User: How does a nanobody grip a surface where greasy side chains lie among charged ones, without burying a charge that has no partner? That is the problem on this polymerase nucleotidyl transferase domain-containing protein from Actinomycetes.

Target: MDLSSPMDAVVPSLEGQILRVLAATSRPMTASTIVRLVHRGSAPGVRVALRRLAGVGTIINDRIGKQYQYQANREHAAWPAIQAVVDFANGFPAQLDAKISQTVRDGLAGWPEATGNNADVTCAVFGSLARGTADAESDIDLVLVVPDATPPDMAEALSERLTARVGAFTGNQVNVLLLTAGQRDDLIKRGDALVDSWRRDARTVHGPELLNTPEEN

Starting nanobody: QVQLQESGGGLVQAGGSLRLTCALSERISSMRAIGWFRQPPGKEREFVASLRLSDGSTHYTDSVKGRFTISRDNAENTLYLQMNSLKTEDTAVYYCAAARNKYLSYPFLVHYWGQGTQVTVSS

Folding the sequences together gives this model.
Amino acid sequence: MDLSSPMDAVVPSLEGQILRVLAATSRPMTASTIVRLVHRGSAPGVRVALRRLAGVGTIINDRIGKQYQYQANREHAAWPAIQAVVDFANGFPAQLDAKISQTVRDGLAGWPEATGNNADVTCAVFGSLARGTADAESDIDLVLVVPDATPPDMAEALSERLTARVGAFTGNQVNVLLLTAGQRDDLIKRGDALVDSWRRDARTVHGPELLNTPEEN
Amino acid sequence: QVQLQESGGGLVQAGGSLRLTCALSERISSMRAIGWFRQPPGKEREFVASLRLSDGSTHYTDSVKGRFTISRDNAENTLYLQMNSLKTEDTAVYYCAAARNKYLSYPFLVHYWGQGTQVTVSS
Repeated sequence: MDLSSPMDAVVPSLEGQILRVLAATSRPMTASTIVRLVHRGSAPGVRVALRRLAGVGTIINDRIGKQYQYQANREHAAWPAIQAVVDFANGFPAQLDAKISQTVRDGLAGWPEATGNNADVTCAVFGSLARGTADAESDIDLVLVVPDATPPDMAEALSERLTARVGAFTGNQVNVLLLTAGQRDDLIKRGDALVDSWRRDARTVHGPELLNTPEEN
Repeated sequence: QVQLQESGGGLVQAGGSLRLTCALSERISSMRAIGWFRQPPGKEREFVASLRLSDGSTHYTDSVKGRFTISRDNAENTLYLQMNSLKTEDTAVYYCAAARNKYLSYPFLVHYWGQGTQVTVSS
């Protein structure tokens, strides 16, 4: 899916973007305002889509003064379904972060000393998804940091769980950069270019902060 | 299991060229990246070049950029490293590598190693 435009997973059209914009408010909008807020398509293309939506009645087209204004028809029989799709699209970034964090917690539940290990495992998002520049062909880039004492088999199983569960949740390829805490610290000490990328863009979604994680506890 | 076999190493004079070959096993489809590392005498194994299997994109360490070319022959399931304008500092054991992750920039990211082939560059 296009992670910067989750609406397209269900309604891959200008009509979908128009519905998302109009669902956000009860205030009527001009076509020019809608063109600016949709951030895609041409002004003529948006006007064609507005006529189509008004023709099926899911939006209301009223002439107010010298200009047509548009608003959602919340009385339409399809409106509950439209609202559910809009809610999905608007909530998706938080749902993705929650899915990543829950997948890590579920994997850690079977670990010896899970309470200690749970506190010491870090997962962060980086790359195009963290920058907000992801498209439909973008990978989901995750970094997973485990304690140095973590058995390699257990660390790899957690990485594979993330790949499988987040992949199924999004339809995207997932790349997990699996590190021990010592390996992460070595990259930081070297001033590796990957660490510079993390400083700009990375978002920690589980456990201690990726770059400011203390060594203790 | 992924199996990797290097060939094409040897002795070459500075400024010369050499082409390394890595035969890849049929199970490479589970890999995301393939590439080359090298171990200079008395030093740790270091990254040279990688090829991402999904889109064919390549990455090189700075010291070889413009001189070395990584390429793949899908029909023969073979990875190449063309090394031009060789320098004495390119002397190393060269290893073919594969990873299940698209990241292949550090030895600890490698899942499978070849046996290595010696390259010696004389002045």

Reply: The site spreads over strands, helices and loops, mixing leucines and a phenylalanine with amides and acids. The starting binder meets it mostly through CDR3: K102 pairs with target D139 and D141, Y103 lies against target F126 and L177, and Y106 and F108 reach the helix carrying target Q183 and L187.

All structures and binding changes here are computed by a predictive model, not measured. Numbering runs sequentially along each chain, without an antibody scheme. Each mutant is built on the incumbent, the best design so far, and compared with it.

User: Is the R32S mutant worse at binding the target than the starting design?

Reply: Yes, it is predicted to be worse. R32, in CDR1, hydrogen-bonds to target Q173, and with the much shorter serine the model cannot place the binder reliably. Lost reach may matter in this design, though that bond hardly explains the whole effect.

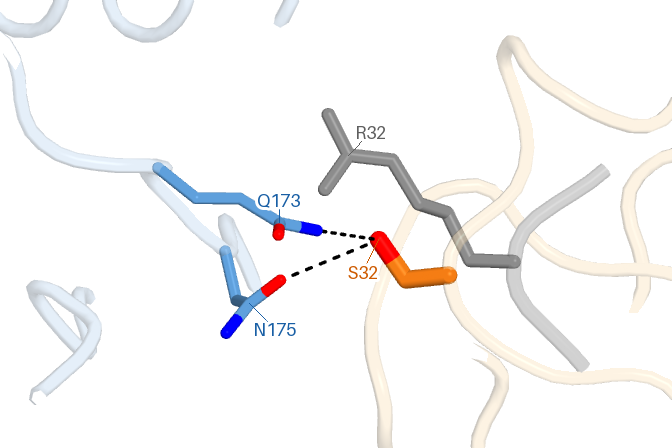
R32S near target Q173 and N175, with the old side chain gray, the new one orange and target residues blue. These views use one predicted model apiece and draw its polar contacts as dashes; a bond that most other predictions lack is treated as absent in the text.

User: Is D55R+Y103W+Y106Q harmful or helpful?

Reply: Helpful, by the prediction, and it becomes the incumbent. In CDR2, D55 has no lasting contact, whereas arginine bonds to the backbone of target E137. W103 gives up tyrosine's hydrogen bond to target D141 but covers more surface, adding N175 and L194 to F126 and L177. Q106 keeps tyrosine's contacts with target L187 and D192. A positive charge near acids and a broader ring both plausibly help, but their shares cannot be separated here.

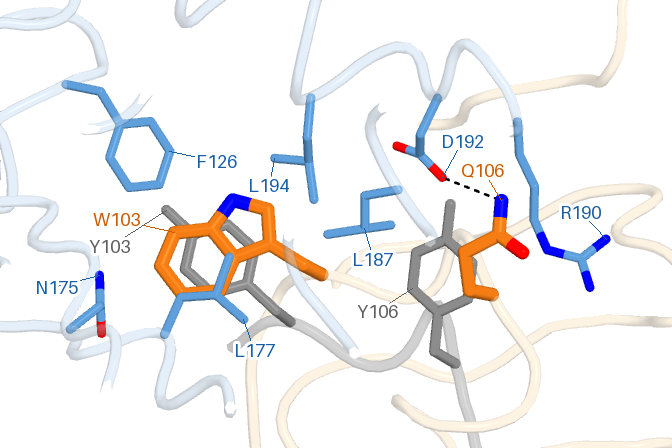
Y103W and Y106Q with target F126, L177, L187, D192 and L194.

User: What would you expect from R55K+N101Y+S105N?

Reply: Expect weaker binding, likely. In CDR3, Y101 settles against target V176 and L177, which asparagine only grazes, and bonds to the L178 backbone. N105 preserves serine's bond to target D192. Lysine, however, loses arginine's bond to the target E137 backbone. That may outweigh the gains, although no mutation is isolated.

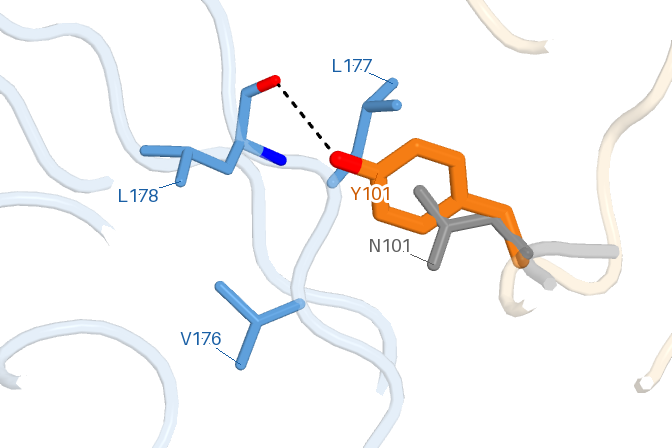
N101Y beside target V176, L177 and L178.

User: True or false: with R32V+N101F, the binder no longer binds as well as the incumbent.

Reply: False; it is predicted to bind about as well. Valine gives up arginine's contacts with target Q173 and N175, while F101 gains nonpolar contact with target L177 and L178. Loss and gain may cancel, so R32 appears dispensable in this setting. The incumbent stays.

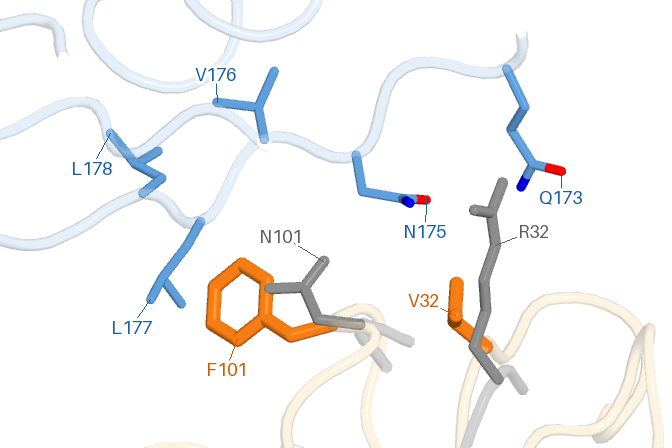
R32V and N101F along target Q173, N175, L177 and L178.

User: Assess whether Q106E damages binding.

Reply: It does; predicted binding suffers badly, and no dependable complex emerges. Q106 rests on target L187 and hydrogen-bonds to D192. Glutamate has nearly the same shape, but replaces an amide that can donate hydrogen bonds with a negative charge. Repulsion from target D192 is the likely cause.

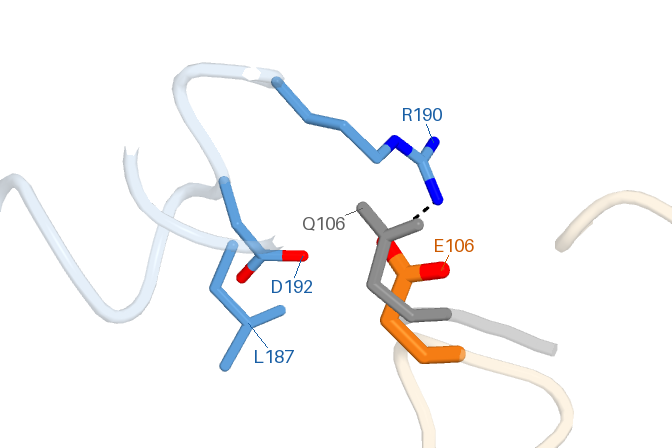
Q106E near target L187, R190 and D192.

User: Is the N101Q+L104M mutant worse than the incumbent?

Reply: No, it is predicted to be better, and both CDR3 mutations carry forward. The contacts say little about why. Q101 only brushes the target strand around L177, much as asparagine does, and neither leucine nor methionine at 104 holds a contact. Elsewhere, R55 now lies against target E137 and K102 against target N175, so the loops may sit differently.

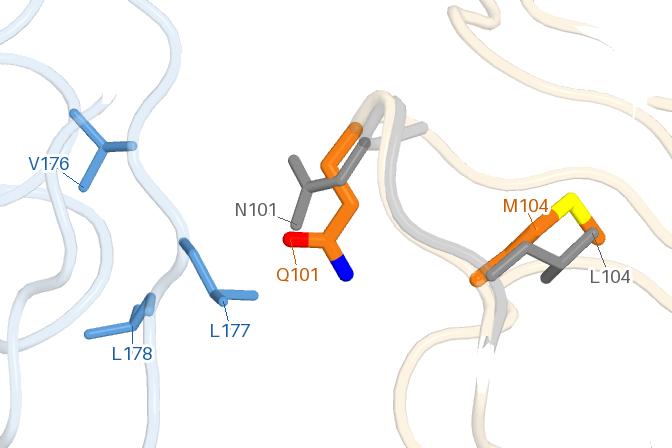
N101Q and L104M with target V176, L177 and L178.

User: Is R55H+Q101W+Q106N harmful or helpful?

Reply: Very harmful, the model suggests, and the binder's placement becomes uncertain. Histidine is shorter than arginine and mostly neutral, a poor substitute in the salt bridge R55 now makes with target E137. Asparagine shortens the amide that reaches target D192, and tryptophan adds bulk beside the target strand. Any of them could be responsible.

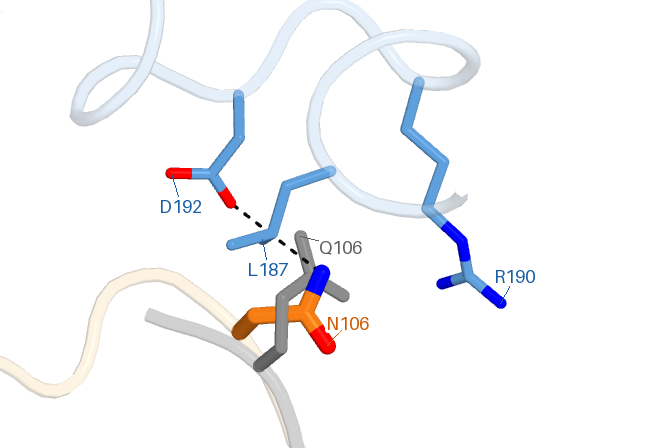
Q106N near target L187, R190 and D192.

User: What would you expect from F108L?

Reply: Expect roughly unchanged binding. Phenylalanine at this CDR3 position touches target L179, Q183 and L187, and leucine keeps the helix contacts while losing L179. A nonpolar side chain seems to suffice without an aromatic ring. With no predicted gain, F108 stays.

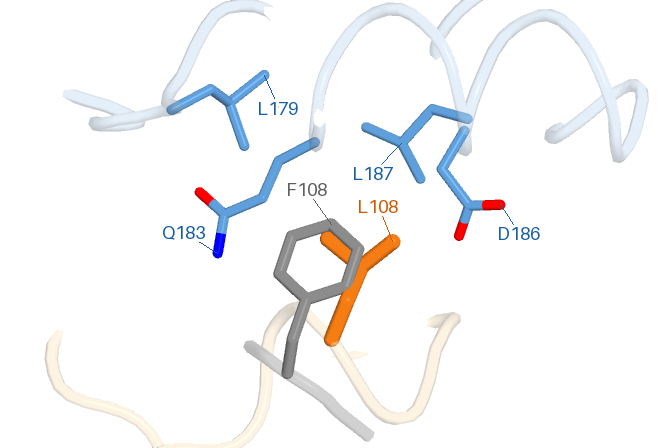
F108L against target L179, Q183, D186 and L187.

User: True or false: with S105N+F108I, the binder no longer binds as well as the incumbent.

Reply: True, it is predicted to bind less well. N105 loses serine's hydrogen bond to target D192, while I108 trades target L179 for D186. Both mutants carrying S105N fare worse, which casts suspicion on it, but the earlier one keeps that bond, and isoleucine's branching could also fit poorly.

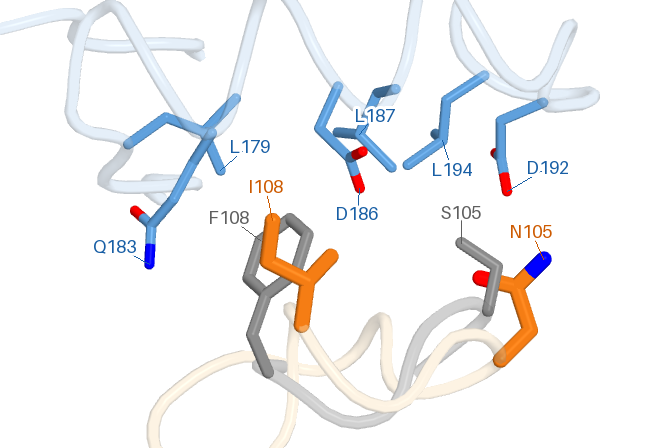
S105N and F108I with target L179, Q183, D186, L187 and D192.

User: Assess whether R55N+W103G+L109F damages binding.

Reply: It does; predicted binding falls sharply, with no trustworthy arrangement of the chains. Glycine removes the ring covering target F126, L177 and L194, and may loosen CDR3. Asparagine removes the charge facing target E137, and phenylalanine enlarges a CDR3 leucine that scarcely meets the target. The missing ring is a natural suspect, but is not tested alone.

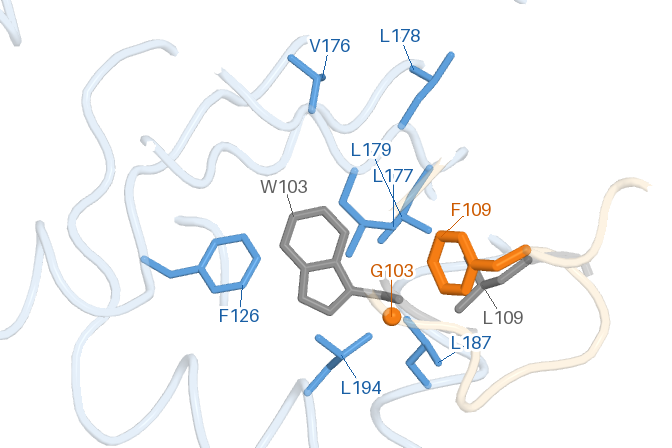
W103G and L109F, laid onto the incumbent's pose, near target F126, L177, L179 and L194.

User: Is the R32K+R55Y+W103F mutant worse than the incumbent?

Reply: Yes, the prediction is worse. K32 keeps the bond to target N175 and adds one to the V174 backbone. Y55 still bonds to the target E137 backbone but cannot form a salt bridge. F103 retains target F126 and L194 while losing D141, N175 and L177. The smaller ring and missing charge may both cost something.

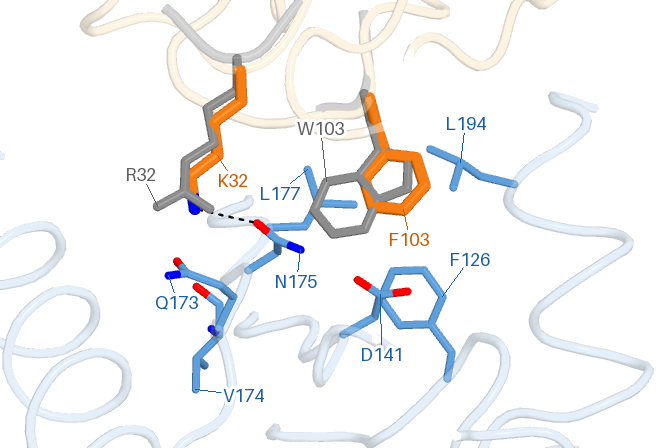
R32K and W103F with target F126, D141, V174, N175, L177 and L194.

User: Is R52F harmful or helpful?

Reply: Helpful, according to the model, and this is the new incumbent. R52, in CDR2, has no stable partner, whereas phenylalanine lies against target N175. Around it, S54 bonds to target Q173, R55 forms a salt bridge with target D139, and Q101 bonds to the target L178 backbone. Replacing an unpaired charge with a flat ring may let the neighbouring loops seat better.

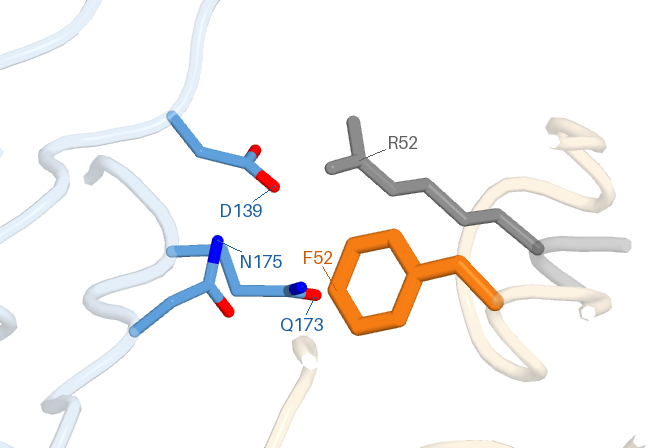
R52F beside target D139, Q173 and N175.

User: What would you expect from R55N+W103Y?

Reply: Expect much weaker binding, probably. N55 loses the salt bridge to target D139 and finds no replacement. Y103 hydrogen-bonds to target D141 and keeps F126, L177 and L194, but no longer covers N175. S54 also lets go of target Q173. The new hydrogen bond apparently cannot repay these losses.

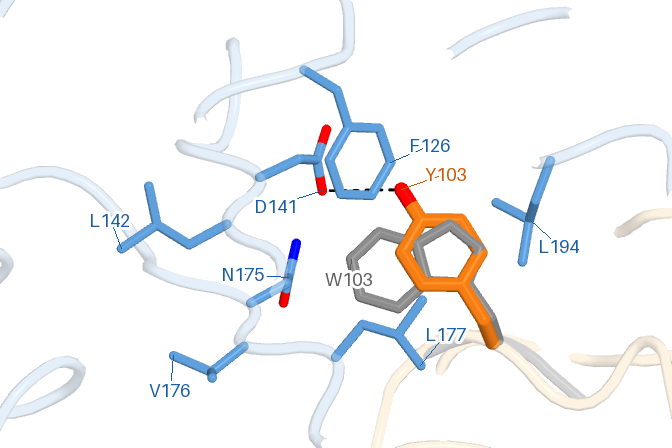
W103Y among target F126, D141, N175, L177 and L194.

User: True or false: with R55N alone, the binder no longer binds as well as the incumbent.

Reply: True, its predicted binding is weaker. The short, neutral asparagine again makes no lasting contact in place of the bridge to target D139, which points to a need for charge and reach. The drop is smaller than with W103Y added, suggesting that tryptophan contributes in its own right.

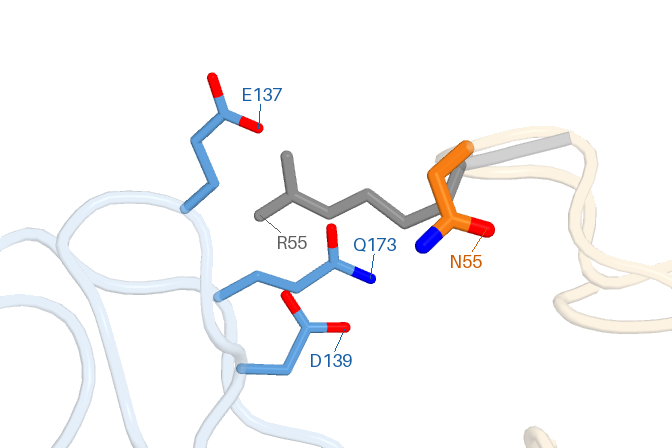
R55N near target E137, D139 and Q173.

User: Assess whether R55S+W103Y+Q106Y damages binding.

Reply: It does; modelled binding suffers greatly. Serine loses the bridge to target D139, and Y103 bonds to target D141 but gives up N175 and L194. Y106 keeps target L187 and D192 and adds R190. Meanwhile, the salt bridges from framework E44 to target R190 and from K102 to target D141 disappear, as does the S105 bond to target D192. The changes at 55 and 103 could account for the drop, so Y106's part is unclear.

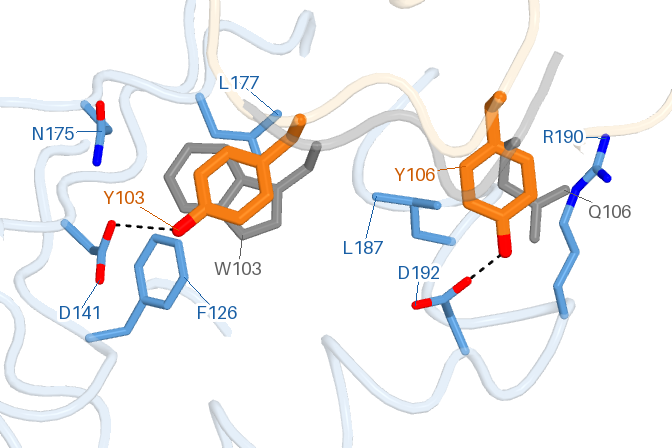
W103Y and Q106Y with target F126, D141, L177, L187, R190 and D192.

User: Is the K102M+L109F mutant worse than the incumbent?

Reply: Yes, far worse in the prediction. Methionine keeps lysine's contact with target N175 but cannot pair with D141. F109 gains considerable contact, against target L177, L179, L187 and L194, while F52 leaves target N175. An acid stripped of its partner may cost more than the packing returns, or the new ring may crowd the interface.

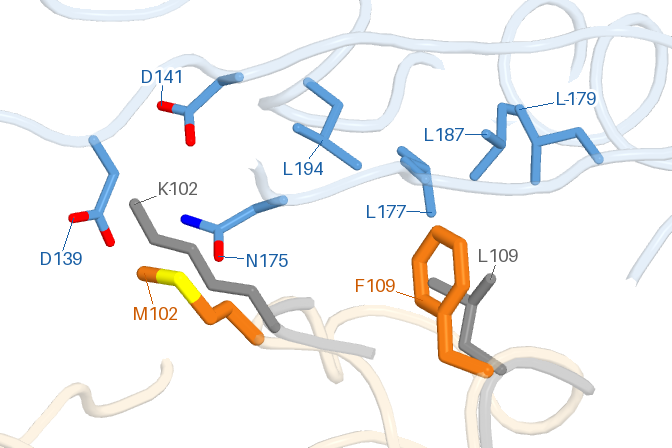
K102M and L109F with target D141, N175, L177, L179, L187 and L194.

User: Is R55Y harmful or helpful?

Reply: Harmful, as modelled. Tyrosine lies against target D139 and Q173 and hydrogen-bonds to both, but the salt bridge is gone, and F52 loses target N175. Even a well-connected neutral side chain seems to suit this acidic loop less than arginine does.

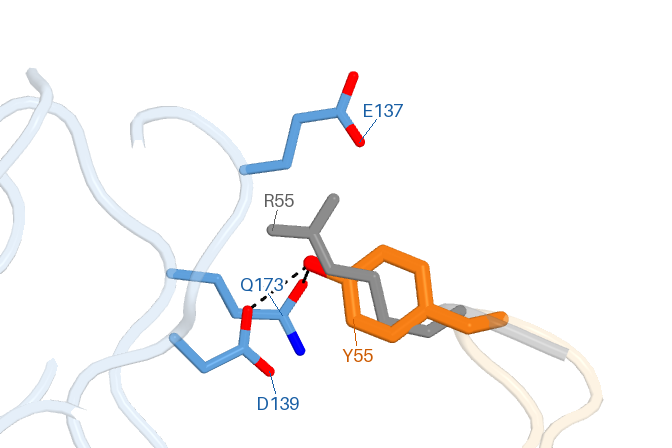
R55Y near target E137, D139 and Q173.

User: Which design comes out best, and what does this target want from a binder?

Reply: The best carries R52F+D55R+N101Q+Y103W+L104M+Y106Q. It is predicted to bind far better than the start, with a confidently modelled interface.

Final nanobody: QVQLQESGGGLVQAGGSLRLTCALSERISSMRAIGWFRQPPGKEREFVASLFLSRGSTHYTDSVKGRFTISRDNAENTLYLQMNSLKTEDTAVYYCAAARQKWMSQPFLVHYWGQGTQVTVSS

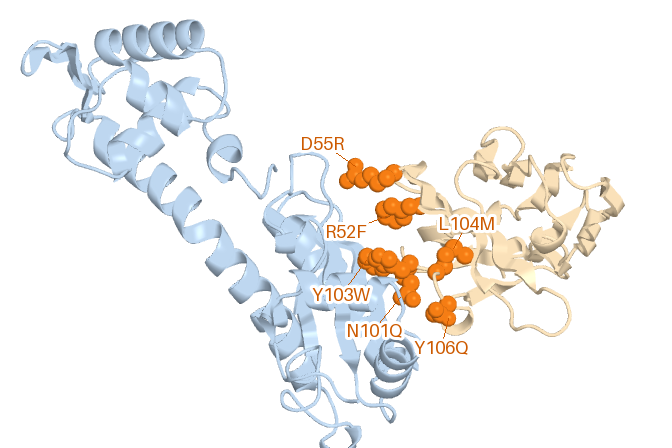
The whole final complex, with the target pale blue, the binder pale orange and side chains that differ from the start as orange spheres.

The predictions favor a broad aromatic ring flanked by positive charges. Binder W103 covers target F126, L177 and L194, R55 pairs with target D139, and K102 with target D141. The support is most direct for R55, since K102 never changes alone.

They also favor phenylalanine at binder 52 against target N175, neutral hydrogen-bond donors at 105 and 106 facing target D192, and phenylalanine or leucine at 108 against the target helix. Q101 and M104 help as a pair, for unclear reasons.

They argue against an acid at binder 106, a neutral residue at 55, a smaller side chain at 103 and, less certainly, an uncharged one at 102. Extra packing does not rescue predicted binding in mutants that give up the salt bridges to the target's acids.